Mutating a minibinder against an Asgard DUF371 protein

A binder at this site had to cover an exposed patch of nonpolar side chains while accommodating the charges of both signs around it. Burying a nonpolar surface is generally favorable, but taking water away from a charged group is costly unless a partner replaces it. The patch lay across strands and adjoining loops of a DUF371 domain-containing protein from the Asgard group. All structures here were predicted, and all outcomes were computed from them rather than measured.

Target sequence: MSMIRVIFSARGHENILSTHKSTMELTKEDYLTTAGTCIVGVRCSIALNDLSEEVLYIATKRATVIELEMRSGNIKEIVIGHGSPGLTYKDSVSMVARTSGYECDRTLMVGADKAAADLSRKFIDRIARSDVEIDCELRFLTGS

Starting binder, 64 residues: NFVEDMTEEDLEFLLRSIRRHPGIWRELMAGFAEDGQSADEALAQFRQEIQERLQQVRQQRQQQ

The starting binder engaged the target mainly through its first two helices. Its Phe13 and Trp25 covered a patch that included target Met1, Met3, Val65 and Leu141, while its Asp10, Arg16, Arg20 and Glu27 formed salt bridges with target Arg5, Glu67, Asp113 and Arg62, respectively. A script chose the mutations, and each variant was built on and compared with the incumbent, the best design so far.

The variant with D10P and R20Q scored far below the starting design. It had no reliable pose, so only the old contacts offered clues. Both mutations removed charges from helix 1 that had paired with the target, at Arg5 and Asp113, and proline may also have disturbed the helix.

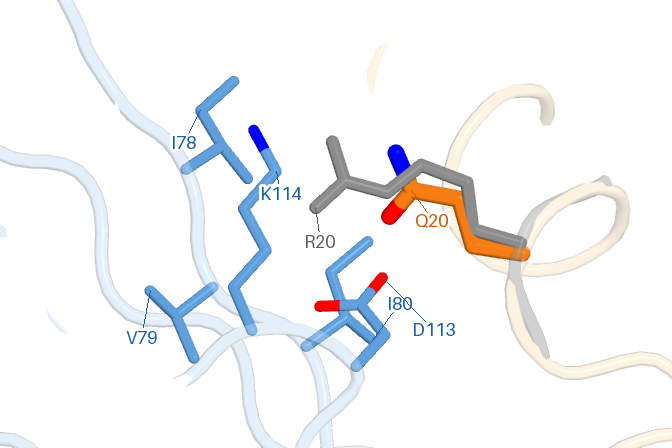
R20Q overlaid on the earlier pose near target Ile78, Ile80 and Asp113, with the old side chain gray, the new one orange and target residues blue. The close-ups each come from a single predicted structure, whose polar contacts are dashed; the text follows the consensus of the predictions, so the two can differ.

L14D, E27L and F32I together scored far below the incumbent. This variant could not be placed with confidence either. Binder Leu14 had rested on target Leu141, Glu27 had paired with target Arg62, and Phe32 had covered target Met1 and Gly143. A charge facing a nonpolar surface and a missing salt bridge were both plausible costs.

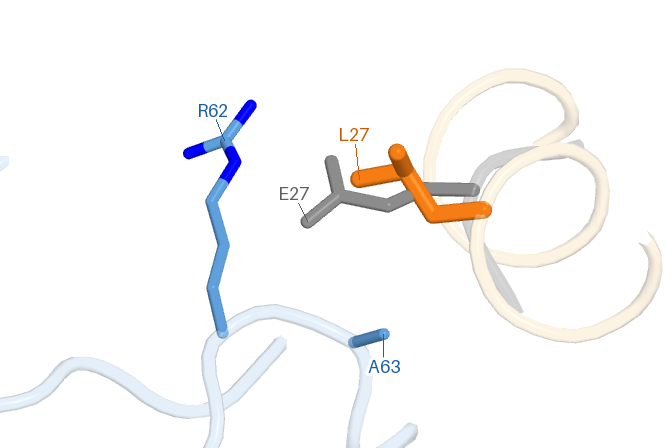
E27L overlaid on the earlier pose beside target Arg62 and Ala63.

R20K with F32E scored far above the incumbent and replaced it. In helix 1, Lys20 gave up arginine's hydrogen bond to the target Ile78 backbone but kept the salt bridge to Asp113 and the packing against Ile80. In helix 2, Glu32 still touched target Met1 and added hydrogen bonds to the backbone and side chain of target Ser144, which a phenyl ring could not make. Those bonds suggested a reason for the gain, although neither mutation was tested alone.

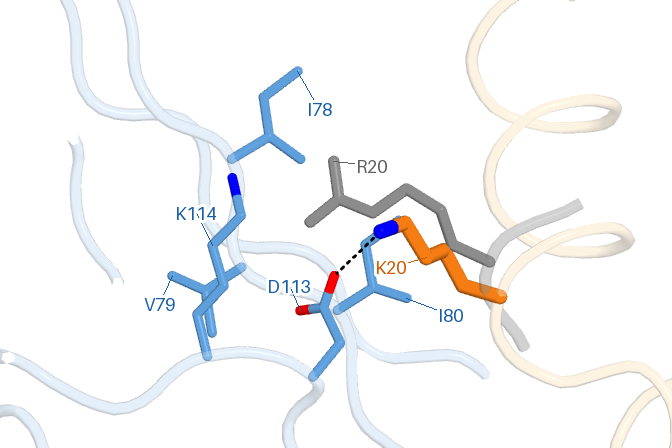
R20K with target Ile78, Ile80, Asp113 and Lys114.

E27L and L28W, both in helix 2, scored far below the new incumbent. Leu27 lost the salt bridge to target Arg62 and only grazed Ala63. Trp28 kept leucine's contacts with target Met1, Thr142 and Gly143 and reached Leu141, but binder His21 lost its hold on target Ile80. The broken charge pair, a shift caused by the bulky ring, or both may have outweighed the added packing.

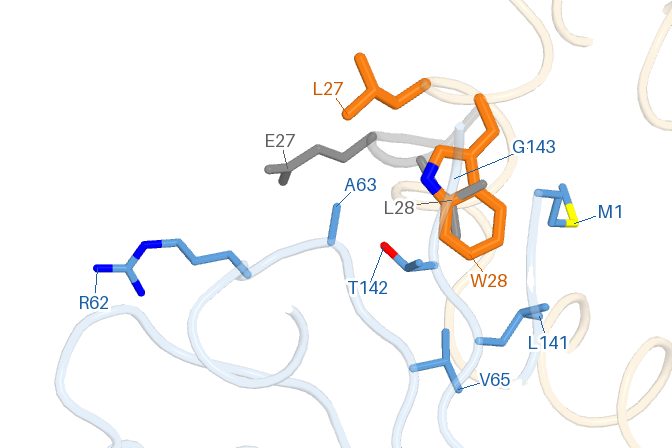
L28W and E27L among target Met1, Arg62, Ala63 and Leu141.

A variant combining H21F, L28I and Q60E scored about level with the incumbent and was not kept. In the loop after helix 1, Phe21 traded histidine's hydrogen bonds to the backbone of target Ile80 and Gly111 for added packing on Val65 and His82. Binder Ile28 stayed against target Met1 and Gly143, and position 60 in helix 3 made no lasting contact before or after. Gains and losses may have cancelled.

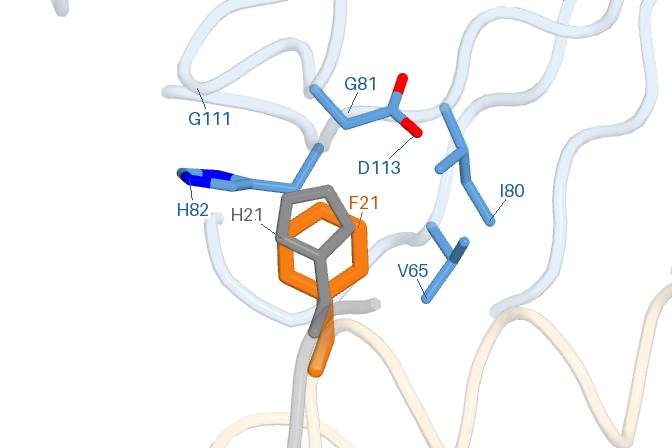
H21F beside target Val65, Ile80, His82 and Gly111.

M6L, L14I and L28I scored above the incumbent, and all three were carried forward. Binder Leu14 had by then only brushed target Leu141, whereas Ile14 packed against both Met3 and Leu141. Binder position 28 shifted from target Met1, Thr142 and Gly143 to Ala63, and loop position 6 remained at the fringe of target Met3. A closer nonpolar fit at position 14 was a plausible contributor, though its effect was not isolated.

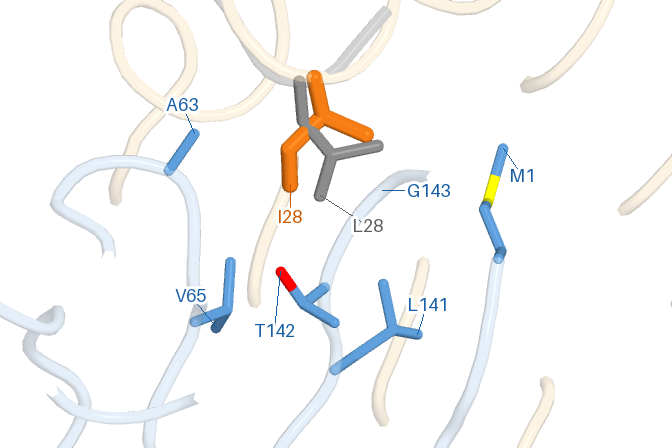
L28I with target Met1, Ala63, Thr142 and Gly143.

Pairing S17A with H21F gave a variant that scored far below the incumbent. Ala17 in helix 1 touched target Val65 as serine had. Binder Phe21 again exchanged hydrogen bonds for packing, and helix 2 lost contacts with target Met1, Arg62 and Val65. H21F had been tolerated in different company, and the contacts did not explain the size of this drop.

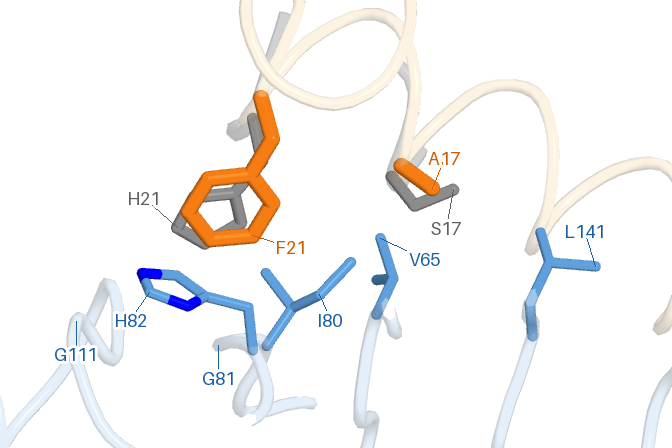
H21F and S17A near target Val65, Ile80, Gly81 and His82.

D10E with E34K scored about the same as the incumbent, which stayed. Binder Glu10 preserved the salt bridge to target Arg5 and the contact with Met3, adding some packing on Arg5. Loop position 34 had no steady target partner with either charge. Position 10 apparently accepted an acid of either length.

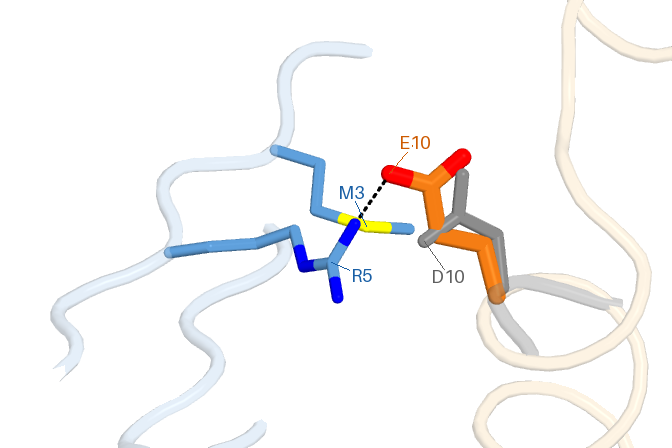
D10E beside target Met3 and Arg5.

The F2Y, F13W and I14L variant scored far below the incumbent. No trustworthy pose emerged. Binder Phe13 had sat among target Met3, Val65, Glu67, Arg139 and Leu141, where a larger ring may not have fitted. The other mutations added a hydroxyl to a loop residue touching target Met1 and undid the isoleucine at position 14, so the cause remained uncertain.

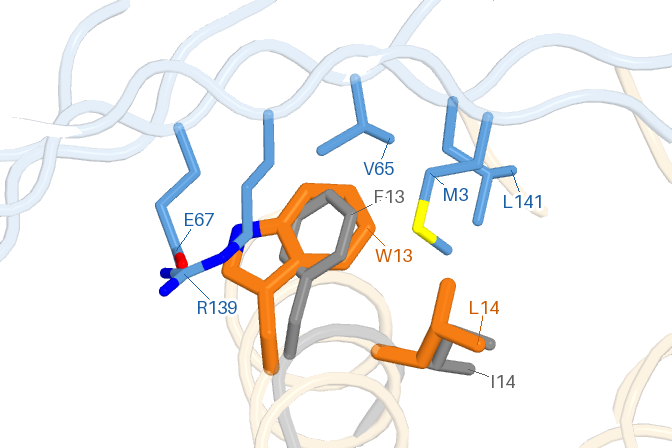
F13W and I14L overlaid on the earlier pose among target Met3, Val65, Arg139 and Leu141.

With I14V and M29H, the design scored far below the incumbent. Binder Val14, one carbon smaller, lost target Met3 and scarcely reached Leu141. His29 in helix 2 only skimmed target Met1, where methionine had packed, and nearby binder Glu32 lost its contacts with target Met1 and Ser144. Both helices seemed to have loosened their nonpolar fit.

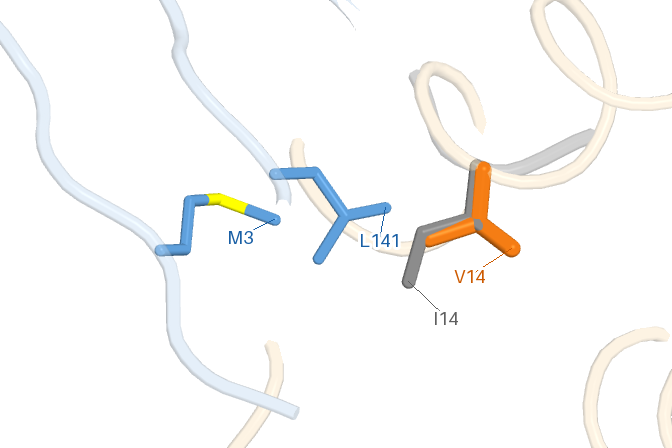
I14V with target Met3 and Leu141.

F13N, S17M and W25V scored below the incumbent. Binder Asn13 retained only target Arg139 from phenylalanine's broad footprint, and binder Val25 surrendered nearly all of tryptophan's packing. Binder Met17, however, extended beyond target Val65 to Glu67 and Leu141. It may have partly filled the vacated space and softened the loss of two aromatic rings.

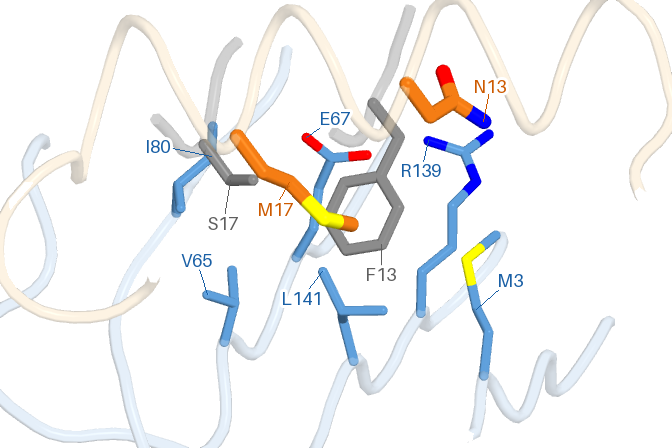
F13N and S17M among target Val65, Glu67, Arg139 and Leu141.

The combination of K20E and E32V scored far below the incumbent. Binder Glu20 put a negative charge near target Asp113, turning a salt bridge into a likely repulsion, and no longer lay against Ile80. Binder Val32 could not make glutamate's hydrogen bonds to target Ser144 and hardly touched Met1 or Gly143. Either loss could have driven the result.

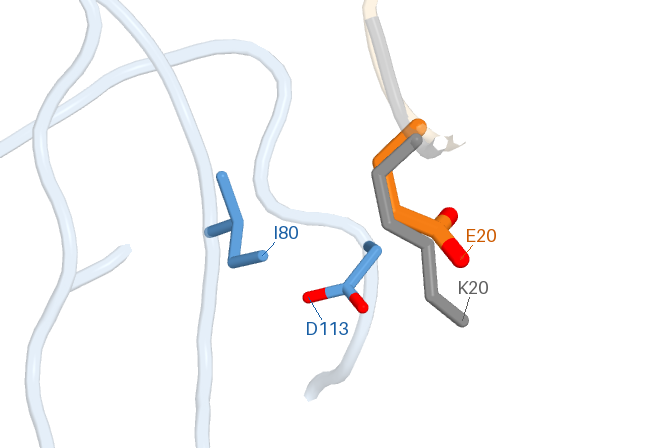
K20E beside target Ile80 and Asp113.

A variant carrying I28P, E32M and F46M scored far below the incumbent. Its position on the target could not be predicted reliably. Proline lacks the backbone hydrogen that a helix uses, so it may have distorted helix 2 where Ile28 had met target Ala63. The other mutations removed the carboxylate facing target Ser144 and the helix 3 ring that had rested on target Met1.

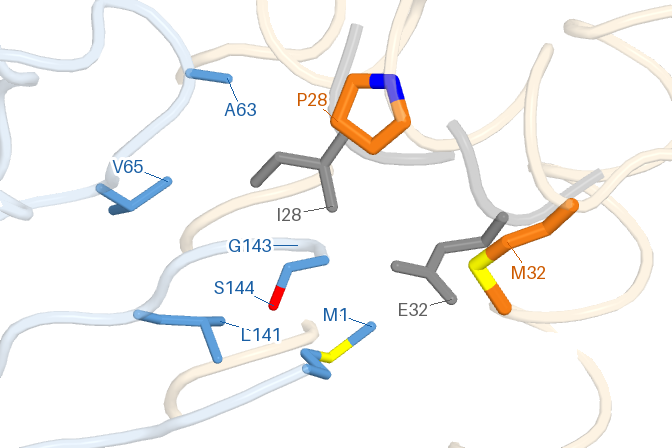
I28P and E32M overlaid on the earlier pose near target Met1, Ala63 and Ser144.

D10M plus E32D scored far below the incumbent. Binder Met10 packed against target Met3 and Arg5 but could not form the salt bridge. Binder Asp32 kept its charge yet lost the hydrogen bonds to target Ser144 and most of the contact with Met1, probably because it was one methylene too short. Even a conservative substitution could therefore remove a modelled interaction.

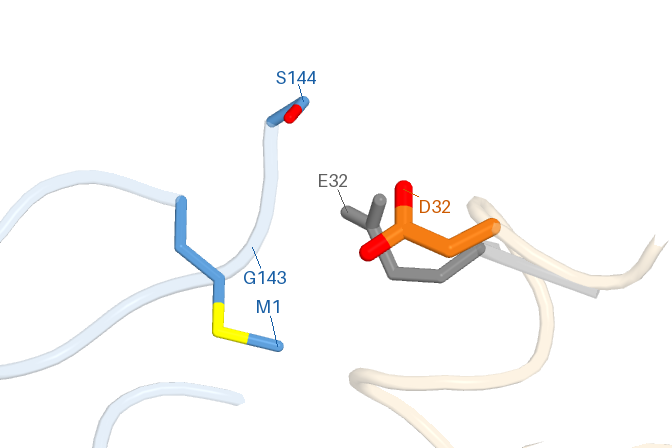
E32D with target Met1, Gly143 and Ser144.

E9A with W25M scored above the incumbent and took its place. Glu9 in helix 1 had sat near target Glu137, and alanine removed that likely repulsion while only brushing Arg139. Met25 in helix 2 gave up target Met1 but kept Val65 and Leu141. Binder Phe13 gained target Ile80 and Phe140, although binder Ile14 lost target Leu141 and binder His21 lost its bond to target Gly111. Charge relief, closer seating around a flexible methionine, or both may have helped.

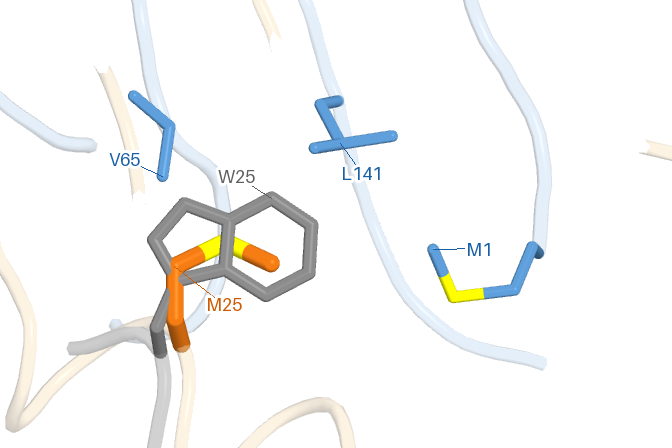
W25M beside target Met1, Val65 and Leu141.

I14V and I28E scored far below this incumbent. Binder Val14 again made only glancing contact. Binder Ile28 had by now settled against target Met1, Ala63 and Thr142, of which glutamate kept only Ala63 while adding a hydrogen bond to the Gly143 backbone. The neighboring salt bridge from binder Glu27 to target Arg62 also disappeared. The new bond apparently could not repay these losses.

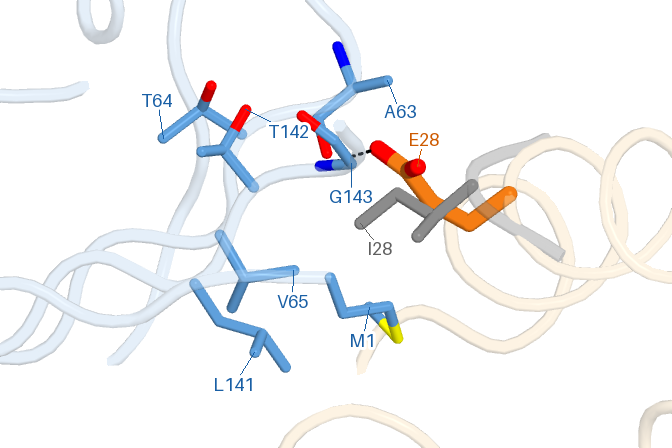
I28E among target Met1, Ala63, Thr142 and Gly143.

Introducing F2Y and D10N produced a variant that scored far below the incumbent. The binder adopted a different pose. Its Tyr2 moved from target Met1 and Ser2 to Arg62, Thr142 and Gly143, while its Asn10, lacking the salt bridge to target Arg5, lay loosely near Val65 and Leu141. The new contacts probably reflected the displacement more than any better local fit.

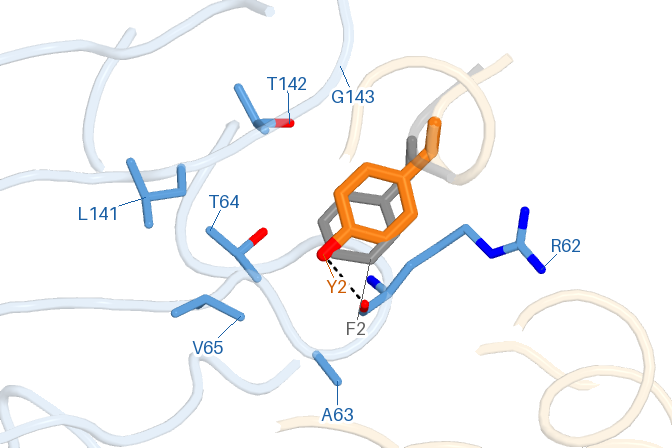
F2Y near target Arg62, Thr142 and Gly143, with the old binder overlaid on the new pose.

F2K with K20H scored below the incumbent. Binder Lys2 made no steady contact where phenylalanine had covered target Met1 and Ser2. Binder His20 still touched target Ile80 but lost the salt bridge to Asp113, as expected of a shorter, mostly neutral side chain. Both losses may have contributed.

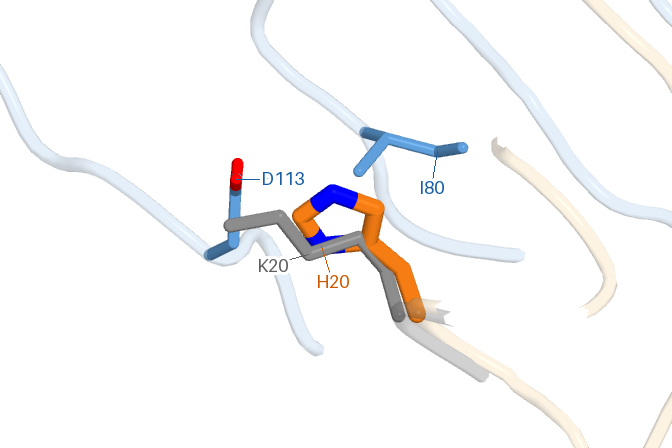
K20H with target Ile80 and Asp113.

The best design overall was the incumbent established by E9A and W25M, which also carried M6L, L14I, R20K, L28I and F32E. It scored far above the starting design, and its interface was predicted with confidence.

Final sequence: NFVEDLTEADLEFILRSIRKHPGIMREIMAGEAEDGQSADEALAQFRQEIQERLQQVRQQRQQQ

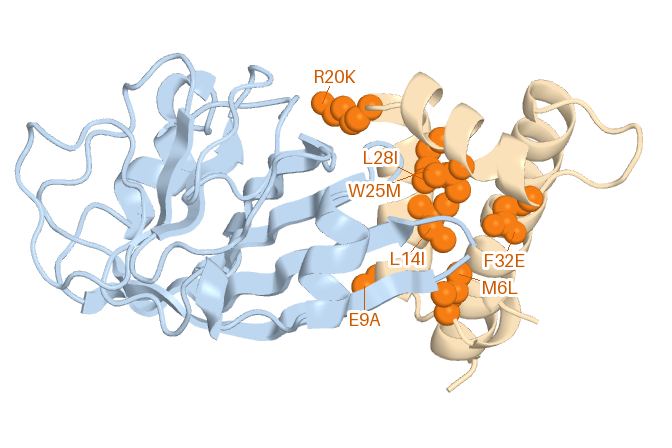
The whole final complex, with the target pale blue, the binder pale orange and side chains that differ from the start as orange spheres.

The predictions favored a binder with a closely fitted nonpolar center. Binder Phe13 spread over target Met3, Val65, Ile80 and Leu141, supported by medium-sized hydrophobic side chains at binder Ile14, Met25 and Ile28. Binder Phe2, Met29 and Phe46 gathered around target Met1, and binder Ile24, which was never varied, covered target Ala63 and Val65. Because mutations always came in groups, these preferences were inferred from combinations.

Around that center, the predictions favored polar partners of suitable charge and reach. On the binder, these were an acid of either length at position 10 for target Arg5, lysine at 20 for target Asp113, glutamate at 27 for target Arg62, and glutamate at 32 for target Ser144. The unvaried binder Arg16 paired with target Glu67, binder His21 bonded to the target Ile80 backbone, and a neutral position 9 avoided a like charge near target Glu137. Predicted binding fell in variants that removed the salt bridges at 10, 20 or 27, put proline in an interface helix, enlarged 13 or 28 to tryptophan, shortened 14 or 32, or placed an acid at 14 or 28 against the target's nonpolar surface.